# Editing a nanobody against an SRPBCC family protein

Target, an SRPBCC family protein from Mycoplasmatota: MNYQVELLIDAPFEKVATLYVDLNLMPIWEIGLKSIEHTEKHLFETNSKGIFHFEFGEHKMPMKVSVEKNDLPYQIIQIFEVPGAWNRCDNHFLDRGEQTLWQMDVTFKFENDMNLPLERFVEKTKASMTVFKTFAEKDQ

Starting nanobody (VHH): EVQLVESGGGLVQAGGSLRLSCAASGSISSLDEVGWYRQAPGKQRVVVASILRPDSIDYSNSVKGRFTISRDNAKNTVYLQMNSLKPEDTAVYYCWLLFGQIVQYWGQGTQVTVSS

Predicted structure:
Amino acid sequence: MNYQVELLIDAPFEKVATLYVDLNLMPIWEIGLKSIEHTEKHLFETNSKGIFHFEFGEHKMPMKVSVEKNDLPYQIIQIFEVPGAWNRCDNHFLDRGEQTLWQMDVTFKFENDMNLPLERFVEKTKASMTVFKTFAEKDQ
Amino acid sequence: EVQLVESGGGLVQAGGSLRLSCAASGSISSLDEVGWYRQAPGKQRVVVASILRPDSIDYSNSVKGRFTISRDNAKNTVYLQMNSLKPEDTAVYYCWLLFGQIVQYWGQGTQVTVSS
């Protein structure tokens, strides 16, 4: 399954890209993120790997995260994995002066197909992107 | 690990009603989606109704106006009220939860049989 989503952010693209990979601020917009486990200082370097530890109420969800490519402030490609699911997010941050056009190319692979319409996944992705947009538009 | 237990299935005459319940072993208030799937004999498992974050509700066209999904976050329970049941609604009904857009939990299913 593959689709694209884009969102306009009222902030300069270098700020947006910096905030996207700021580990100290990430729990503000990555809802449920409690800790990050990694073996290197620069988790977001190309080929870096780590584990994001999410909690939703009492539910604990370790998620493997790796970076396929880091070309920030222009692009970052991340891979997210849990048992039975694989997700690739190709993020582009396009300079629009005082604004940023955030384009995301999303690929999912599931062992158990959800048989959902594509628009359902688009809506979920856009909702998550909107959380980051709201955060990035505020003063930090 | 989340465990899901469905109840409320059974045999009913066409035009009748059933209410399905799904008890979750943990909180459902922060999930991306909670809902119901069904699988008719020899067919794929398909979505029937769901509640998306924050509060959007979606129904398949075949059940719109007849089925109502709801949840009680205090009881960690999801419901499916099924009215005006048809023989075509005969299936195993599964409770389903989604975390973080990719982590799925499934119940064991409850049989619903609608006789003509």
């Amino acid at each position: 399954m593959n689709y694209q989503v884009e969102l306009l952010i009222d902030a300069p693209f270098e700020k947006v890209a910096t905030l996207y990979v700021d580990l100290n601020l990430m729990p503000i917009w990555e809802i449920g993120l409690k800790s990050i486990e990694h073996t290197e200082k620069h988790l977001f370097e190309t080929n870096s790997k780590g584990i994001f530890h999410f909690e939703f109420g009492e539910h604990k969800m370790p998620m493997k995260v790796s970076v396929e490519k880091n070309d920030l402030p222009y692009q970052i490609i991340q891979i997210f994995e849990v048992p039975g699911a694989w997700n690739r997010c190709d993020n582009h941050f396009l300079d629009r002066g005082e604004q940023t056009l955030w384009q995301m190319d999303v690929t999912f692979k599931f062992e158990n197909d959800m048989n959902l319409p594509l628009e359902r996944f688009v809506e979920k992705t856009k909702a998550s992107m909107t959380v980051f947009k709201t955060f990035a538009e505020k003063d930090q | 690990e989340v465990q899901l237990v469905e109840s409320g299935g059974g045999l009913v005459q066409a035009g009748g009603s059933l209410r399905l319940s799904c008890a979750a072993s943990g909180s459902i208030s922060s999930l991306d989606e909670v809902g119901w799937y069904r699988q008719a004999p020899g067919k794929q498992r398909v979505v029937v109704a769901s509640i998306l974050r924050p509060d959007s509700i979606d129904y398949s066209n075949s059940v719109k106006g007849r089925f109502t999904i709801s949840r009680d976050n205090a009881k960690n329970t999801v419901y499916l009220q099924m009215n005006s049941l048809k023989p075509e609604d005969t299936a195993v009904y599964y409770c389903w939860l989604l975390f973080g857009q990719i982590v799925q939990y499934w119940g064991q299913g409850t049989q619903v049989t609608v006789s003509s």

The site combined hydrophobic strand residues of the target (Phe56, Met61, Val82, Phe108), a loop bearing Met114 and Leu116, and a helix presenting Arg120 and Lys124. The nanobody's CDR3 covered the strands and reached the loop, while acidic residues in CDR1 and CDR2 met the helix.

Numbering is sequential along each chain, and each mutant was compared with the baseline, the best design up to that point. All structures and binding effects are computed estimates that only experiments could confirm.

## L52F

L52F, in CDR2, was predicted to improve binding and became the baseline. Like the leucine, Phe52 packed on target Arg120, and binder Gln101 gained a hydrogen bond to the backbone of target Phe121. The ring may have offered the arginine a broader surface.

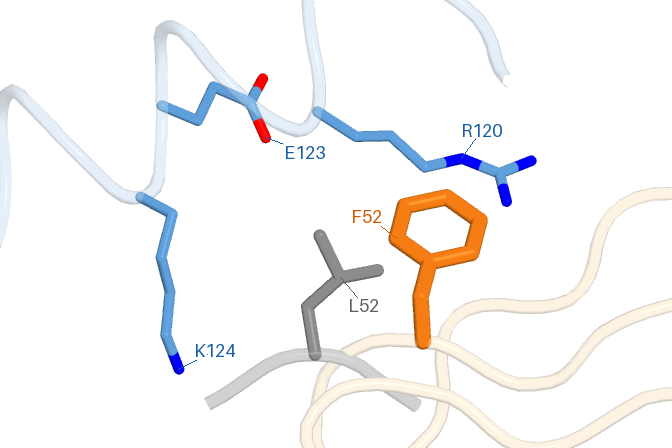
L52F near target Arg120, Glu123 and Lys124, with the old side chain gray, the new one orange and target residues blue. Only one of the repeated predictions is pictured each time, with dashes for its possible hydrogen bonds; the text goes by what most predictions agree on, which may be fewer bonds.

## I102F + V103K

I102F + V103K, in CDR3, scored about level with the baseline and was not kept. Phe102 retained the isoleucine's contacts with target Val82, Ala85 and Phe108 and added Met63, Phe80 and Asn87. Lys103 only grazed the target, where valine had packed on Met61 and Val82. A gain and a loss may have cancelled.

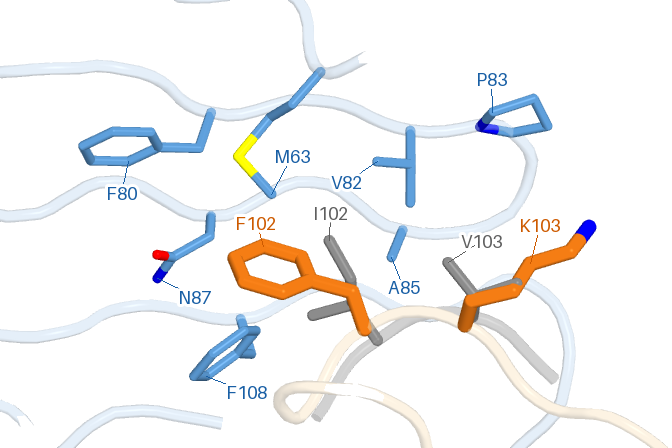
I102F + V103K with target Met63, Phe80, Val82, Pro83 and Phe108.

## F99N + Q104F

With F99N + Q104F in CDR3, the nanobody was far less likely to bind, by the model. Phe99 had packed on target His59, while Gln104 had touched Met114 and hydrogen-bonded to the Asn112 backbone. The mutant could not be placed reliably, so neither edit could be singled out.

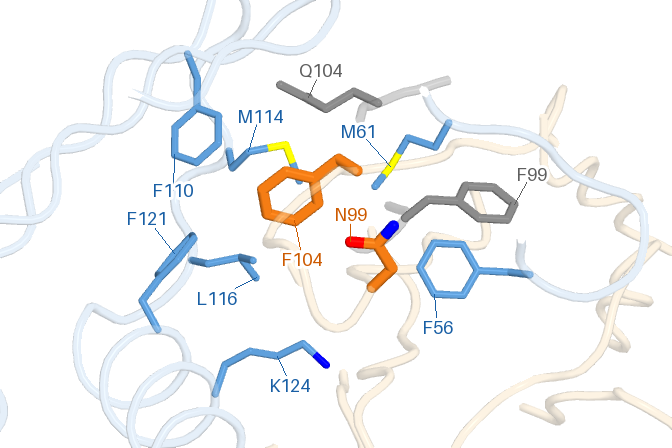
F99N + Q104F with target Phe56, Met61, Phe110 and Met114.

## W96V

W96V, at the base of CDR3, scored below the baseline. Tryptophan had rested on target Met114 and Leu116, whereas valine made no lasting contact and was probably too short to reach that loop. Binder Gln104 also lost its hydrogen bond to target Asn112.

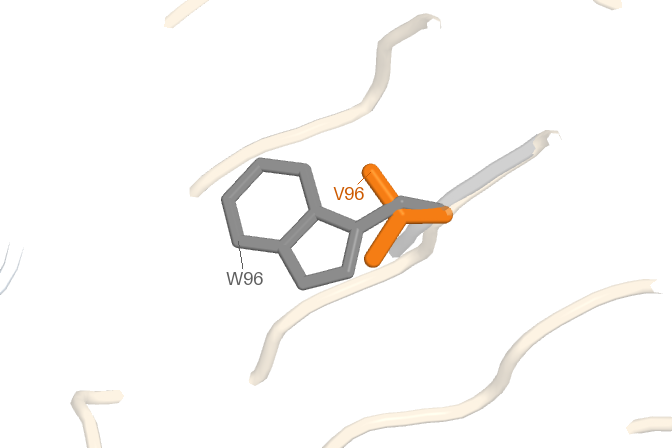
W96V, with the old binder laid onto the new pose and no target residue close enough to draw.

## R53G + G100M

R53G + G100M was predicted to improve binding, and both edits were carried forward. In CDR2, Arg53 had only brushed target Glu123, and glycine made no consistent contact. In CDR3, Gly100 had scarcely reached the target, but methionine packed on Phe54, Phe56, Met61 and Met63. Filling this hydrophobic patch plausibly helped, although neither edit was tested alone.

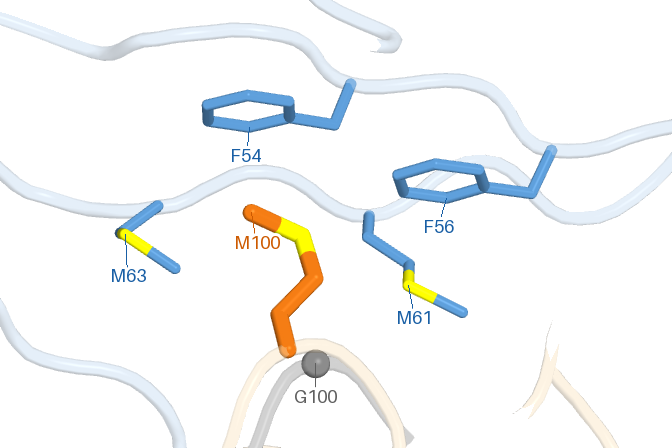
G100M with target Phe54, Phe56, Met61 and Met63.

## E33L + M100L

E33L + M100L scored above the baseline and replaced it. In CDR1, Leu33 gave up the glutamate's salt bridge to target Arg120, but still packed on that residue and reached Leu116. Leu100 stayed on target Phe54, Phe56 and Met63, losing Met61. Binder Leu31 gained a backbone hydrogen bond to target Lys124. The salt bridge appeared dispensable, though the credit could not be divided between the edits.

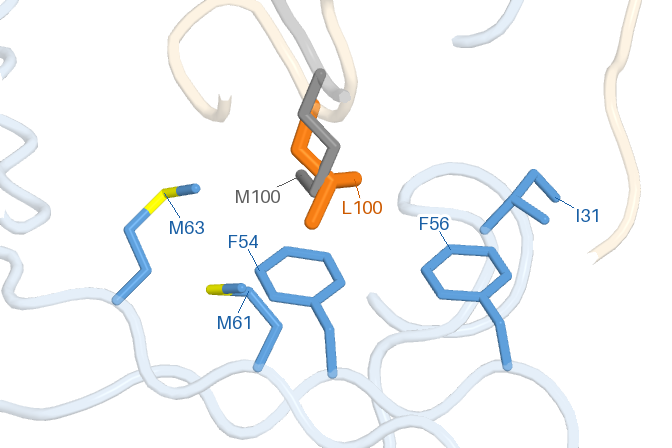
M100L with target Ile31, Phe54, Phe56, Met61 and Met63.

## L98Y

L98Y, in CDR3, was predicted to impair binding severely. Leucine had nestled against target Phe110, Phe121 and Lys124, with a backbone hydrogen bond to the last. Tyrosine retained only Phe121, and the nanobody shifted, losing the hydrogen bond from its Tyr37 to target Met114. The larger side chain with its polar tip probably did not fit.

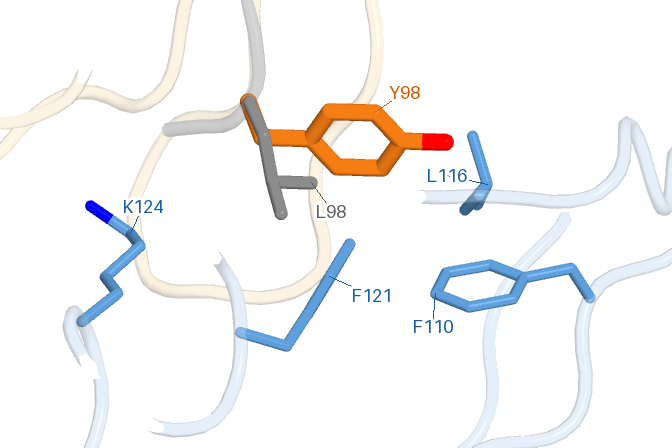
L98Y with target Phe110, Leu116, Phe121 and Lys124.

## L33D

By the model, L33D made binding much less likely. Aspartate formed salt bridges with target Arg120 and Lys124, replacing the leucine's packing on Leu116 and Arg120. The binder's N-terminus also lost its hydrogen bonds to target His59. As the earlier glutamate had suggested, charge pairing here may not repay the cost of stripping water from an acid.

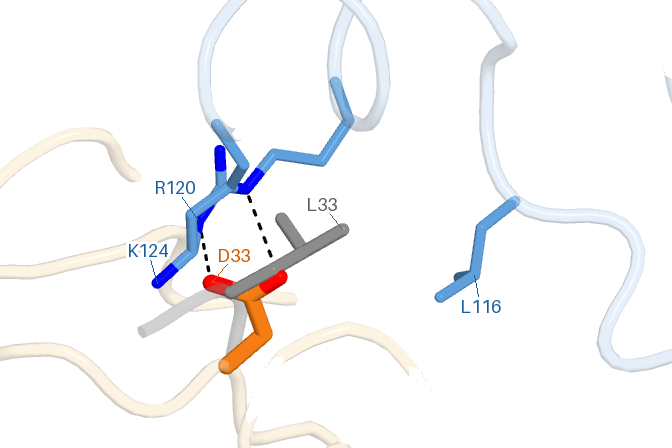
L33D with target Leu116, Arg120 and Lys124.

## L33F + F52Y

L33F + F52Y scored below the baseline. Phe33 kept target Arg120 but lost Leu116. Phe52, which by now lay along target Glu123, Lys124 and Ala127, gave way to a tyrosine that packed only on Arg120. Either enlargement could have disturbed the fit against the helix.

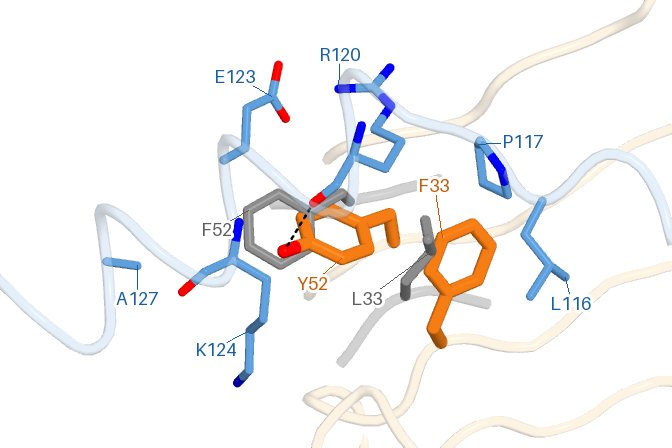
L33F + F52Y with target Leu116, Arg120, Glu123, Lys124 and Ala127.

## Y105W

The CDR3 edit Y105W made binding more likely, by the model, and joined the baseline. Tyrosine had packed on and hydrogen-bonded to target His59. Tryptophan lost that bond but covered both His59 and Met61, suggesting that the wider ring was worth more. Binder Gln3 and Ser25 also engaged His59, and binder Leu31 reached target Val131.

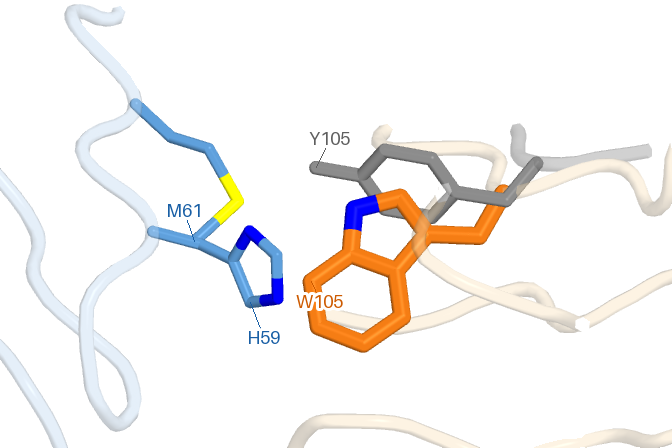
Y105W with target His59 and Met61.

## G26F

G26F, in CDR1, scored far below the baseline. Phenylalanine packed on target His59, which glycine had hardly met, but binder Leu31 lost target Val131 and binder Leu98 lost its hydrogen bond to Lys124. The local contact did not explain so large a drop; the loop may need glycine's backbone freedom.

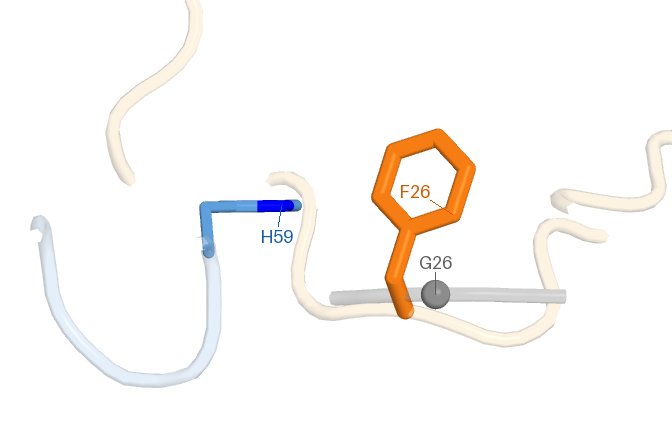
G26F near target His59, with the old binder laid onto the new pose.

## L98F + F99S

A large loss of binding was predicted for L98F + F99S. Phe98 traded target Phe110 for Phe108 and lacked the leucine's backbone hydrogen bond to Lys124. Ser99 abandoned the ring's packing on target Phe56 and Met61. Both crowding at 98 and lost surface at 99 could have contributed.

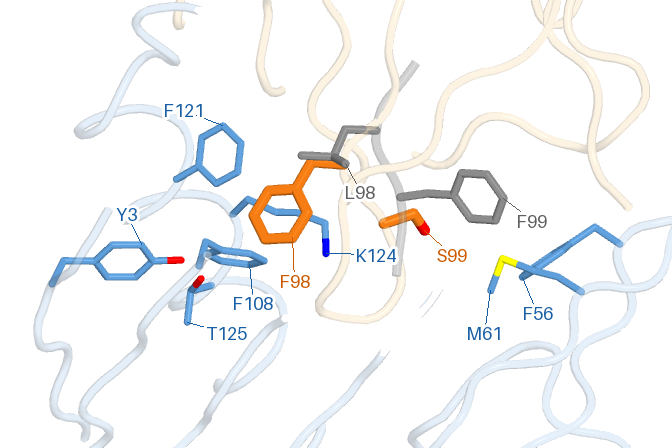
L98F + F99S with target Phe56, Met61, Phe108, Phe121 and Lys124.

## L33I + S50R

L33I + S50R left the nanobody much less likely to bind, by the model. Isoleucine did not maintain the leucine's contact with target Arg120. In CDR2, Ser50 had sat at the edge of target Leu116, and arginine instead hydrogen-bonded to the Asn115 backbone. Altered branching at 33, or a bulky positive group near Arg120, may have been responsible.

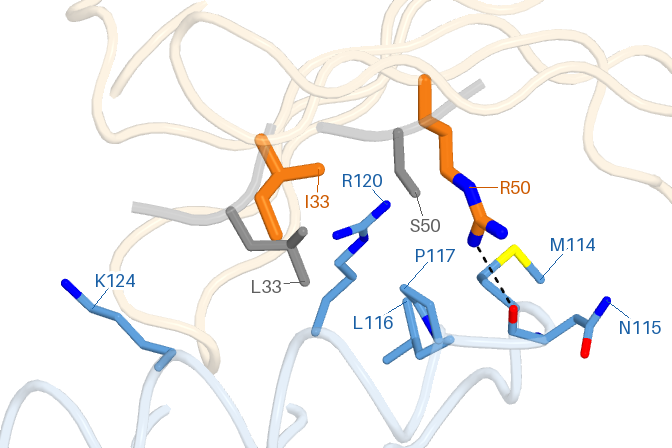
L33I + S50R with target Asn115, Leu116, Arg120 and Lys124.

## L31N + Q101V

L31N + Q101V was predicted to impair binding. In CDR1, Asn31 preserved the leucine's contacts with target Lys124 and Ala127 but lost Val131. In CDR3, Val101 still packed on target Phe108 but could not reproduce the glutamine's hydrogen bond to Thr125. A new salt bridge between binder Asp32 and target Lys124 apparently did not compensate.

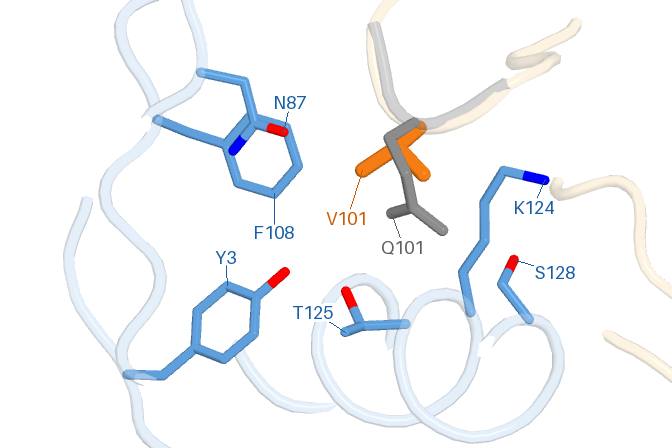
Q101V with target Phe108, Lys124, Thr125 and Ser128.

## S50Y

S50Y scored below the baseline. Tyrosine packed on target Leu116 and Arg120 and hydrogen-bonded to the latter, far more contact than serine had made. However, binder Gln3 and Ser25 lost target His59, and binder Leu31 lost its hydrogen bond to Lys124. The added bulk may have nudged the nanobody off those contacts.

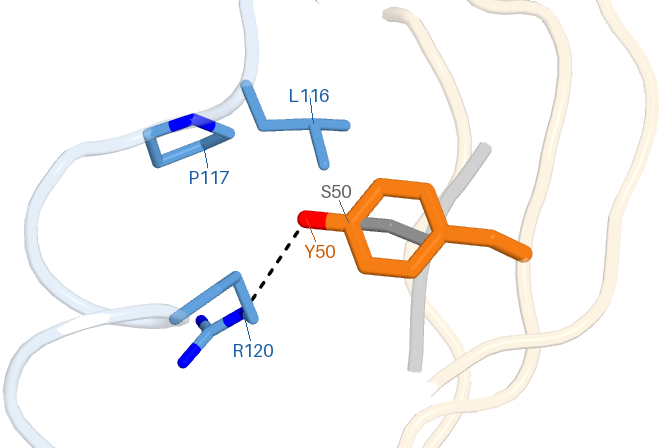
S50Y with target Leu116, Pro117 and Arg120.

## F99W + L100E

F99W + L100E was predicted to impair binding sharply. Trp99 kept the phenylalanine's contacts with target Phe56 and Met61 and added Phe54 and Glu55. Glu100 retained only Phe54 of the leucine's partners and lay close to target Glu30. An acid in a hydrophobic patch beside a like charge was the likelier cause, though it was not isolated.

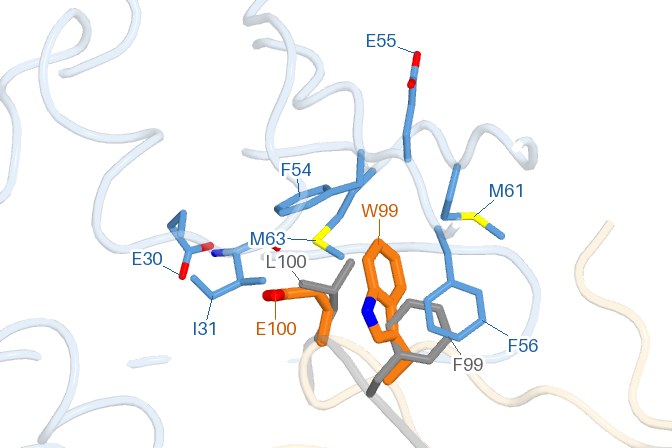
F99W + L100E with target Glu30, Phe54, Phe56, Met61 and Met63.

## L31W

L31W fell far below the baseline in predicted binding. Leucine had packed on target Ala127 and Val131 and made a backbone hydrogen bond to Lys124. Tryptophan held no stable contact, probably being too large to lie against the helix, and binder contacts with target His59 and Met114 were also lost.

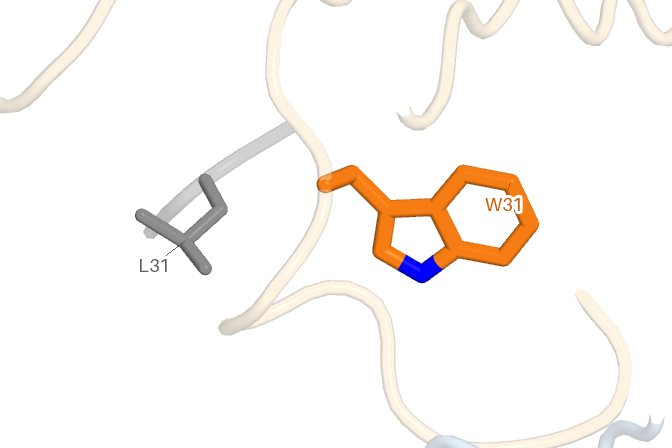
L31W, with the old binder laid onto the new pose and no target residue close enough to draw.

## The final design

The best design carried E33L + L52F + R53G + G100L + Y105W. It scored far above the starting nanobody, with a confidently predicted interface.

Final sequence: EVQLVESGGGLVQAGGSLRLSCAASGSISSLDLVGWYRQAPGKQRVVVASIFGPDSIDYSNSVKGRFTISRDNAKNTVYLQMNSLKPEDTAVYYCWLLFLQIVQWWGQGTQVTVSS

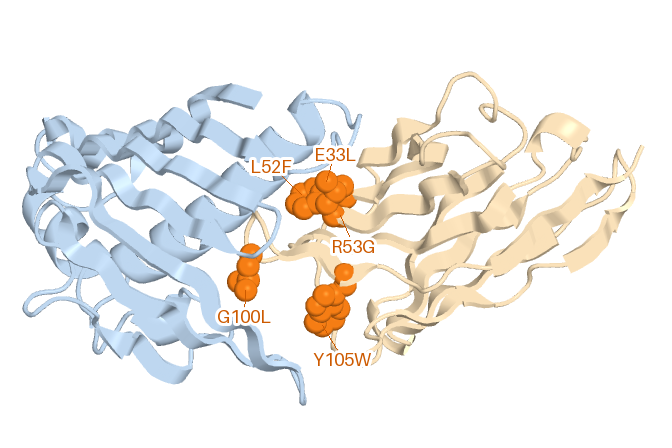
The final complex, with the target pale blue, the binder pale orange and side chains that differ from the start as orange spheres.

## What this target wants

The predictions favored a largely hydrophobic CDR3. Binder Phe99, Leu100, Ile102, Val103 and Trp105 covered the target's strands, with position 100 suited to a nonpolar side chain against Phe54, Phe56 and Met63. Binder Leu98 fitted against target Phe110 and Phe121, while a large ring at 96 reached Met114 and Leu116.

Along the target's helix, the model preferred leucine at binder positions 31 and 33 and phenylalanine at 52. Polar support in the final design included binder Asp58 with target Arg120, Gln101 with Thr125, and Tyr37 with the Met114 backbone.

The predictions argued against bulky rings at binder positions 26, 31, 50 and 98, aspartate at 33, and valine at 96. An acid at 100 and small polar residues at 99 also looked unfavorable, though only in paired edits. New contacts or salt bridges alone did not ensure better predicted binding, as they often came with losses elsewhere in the interface.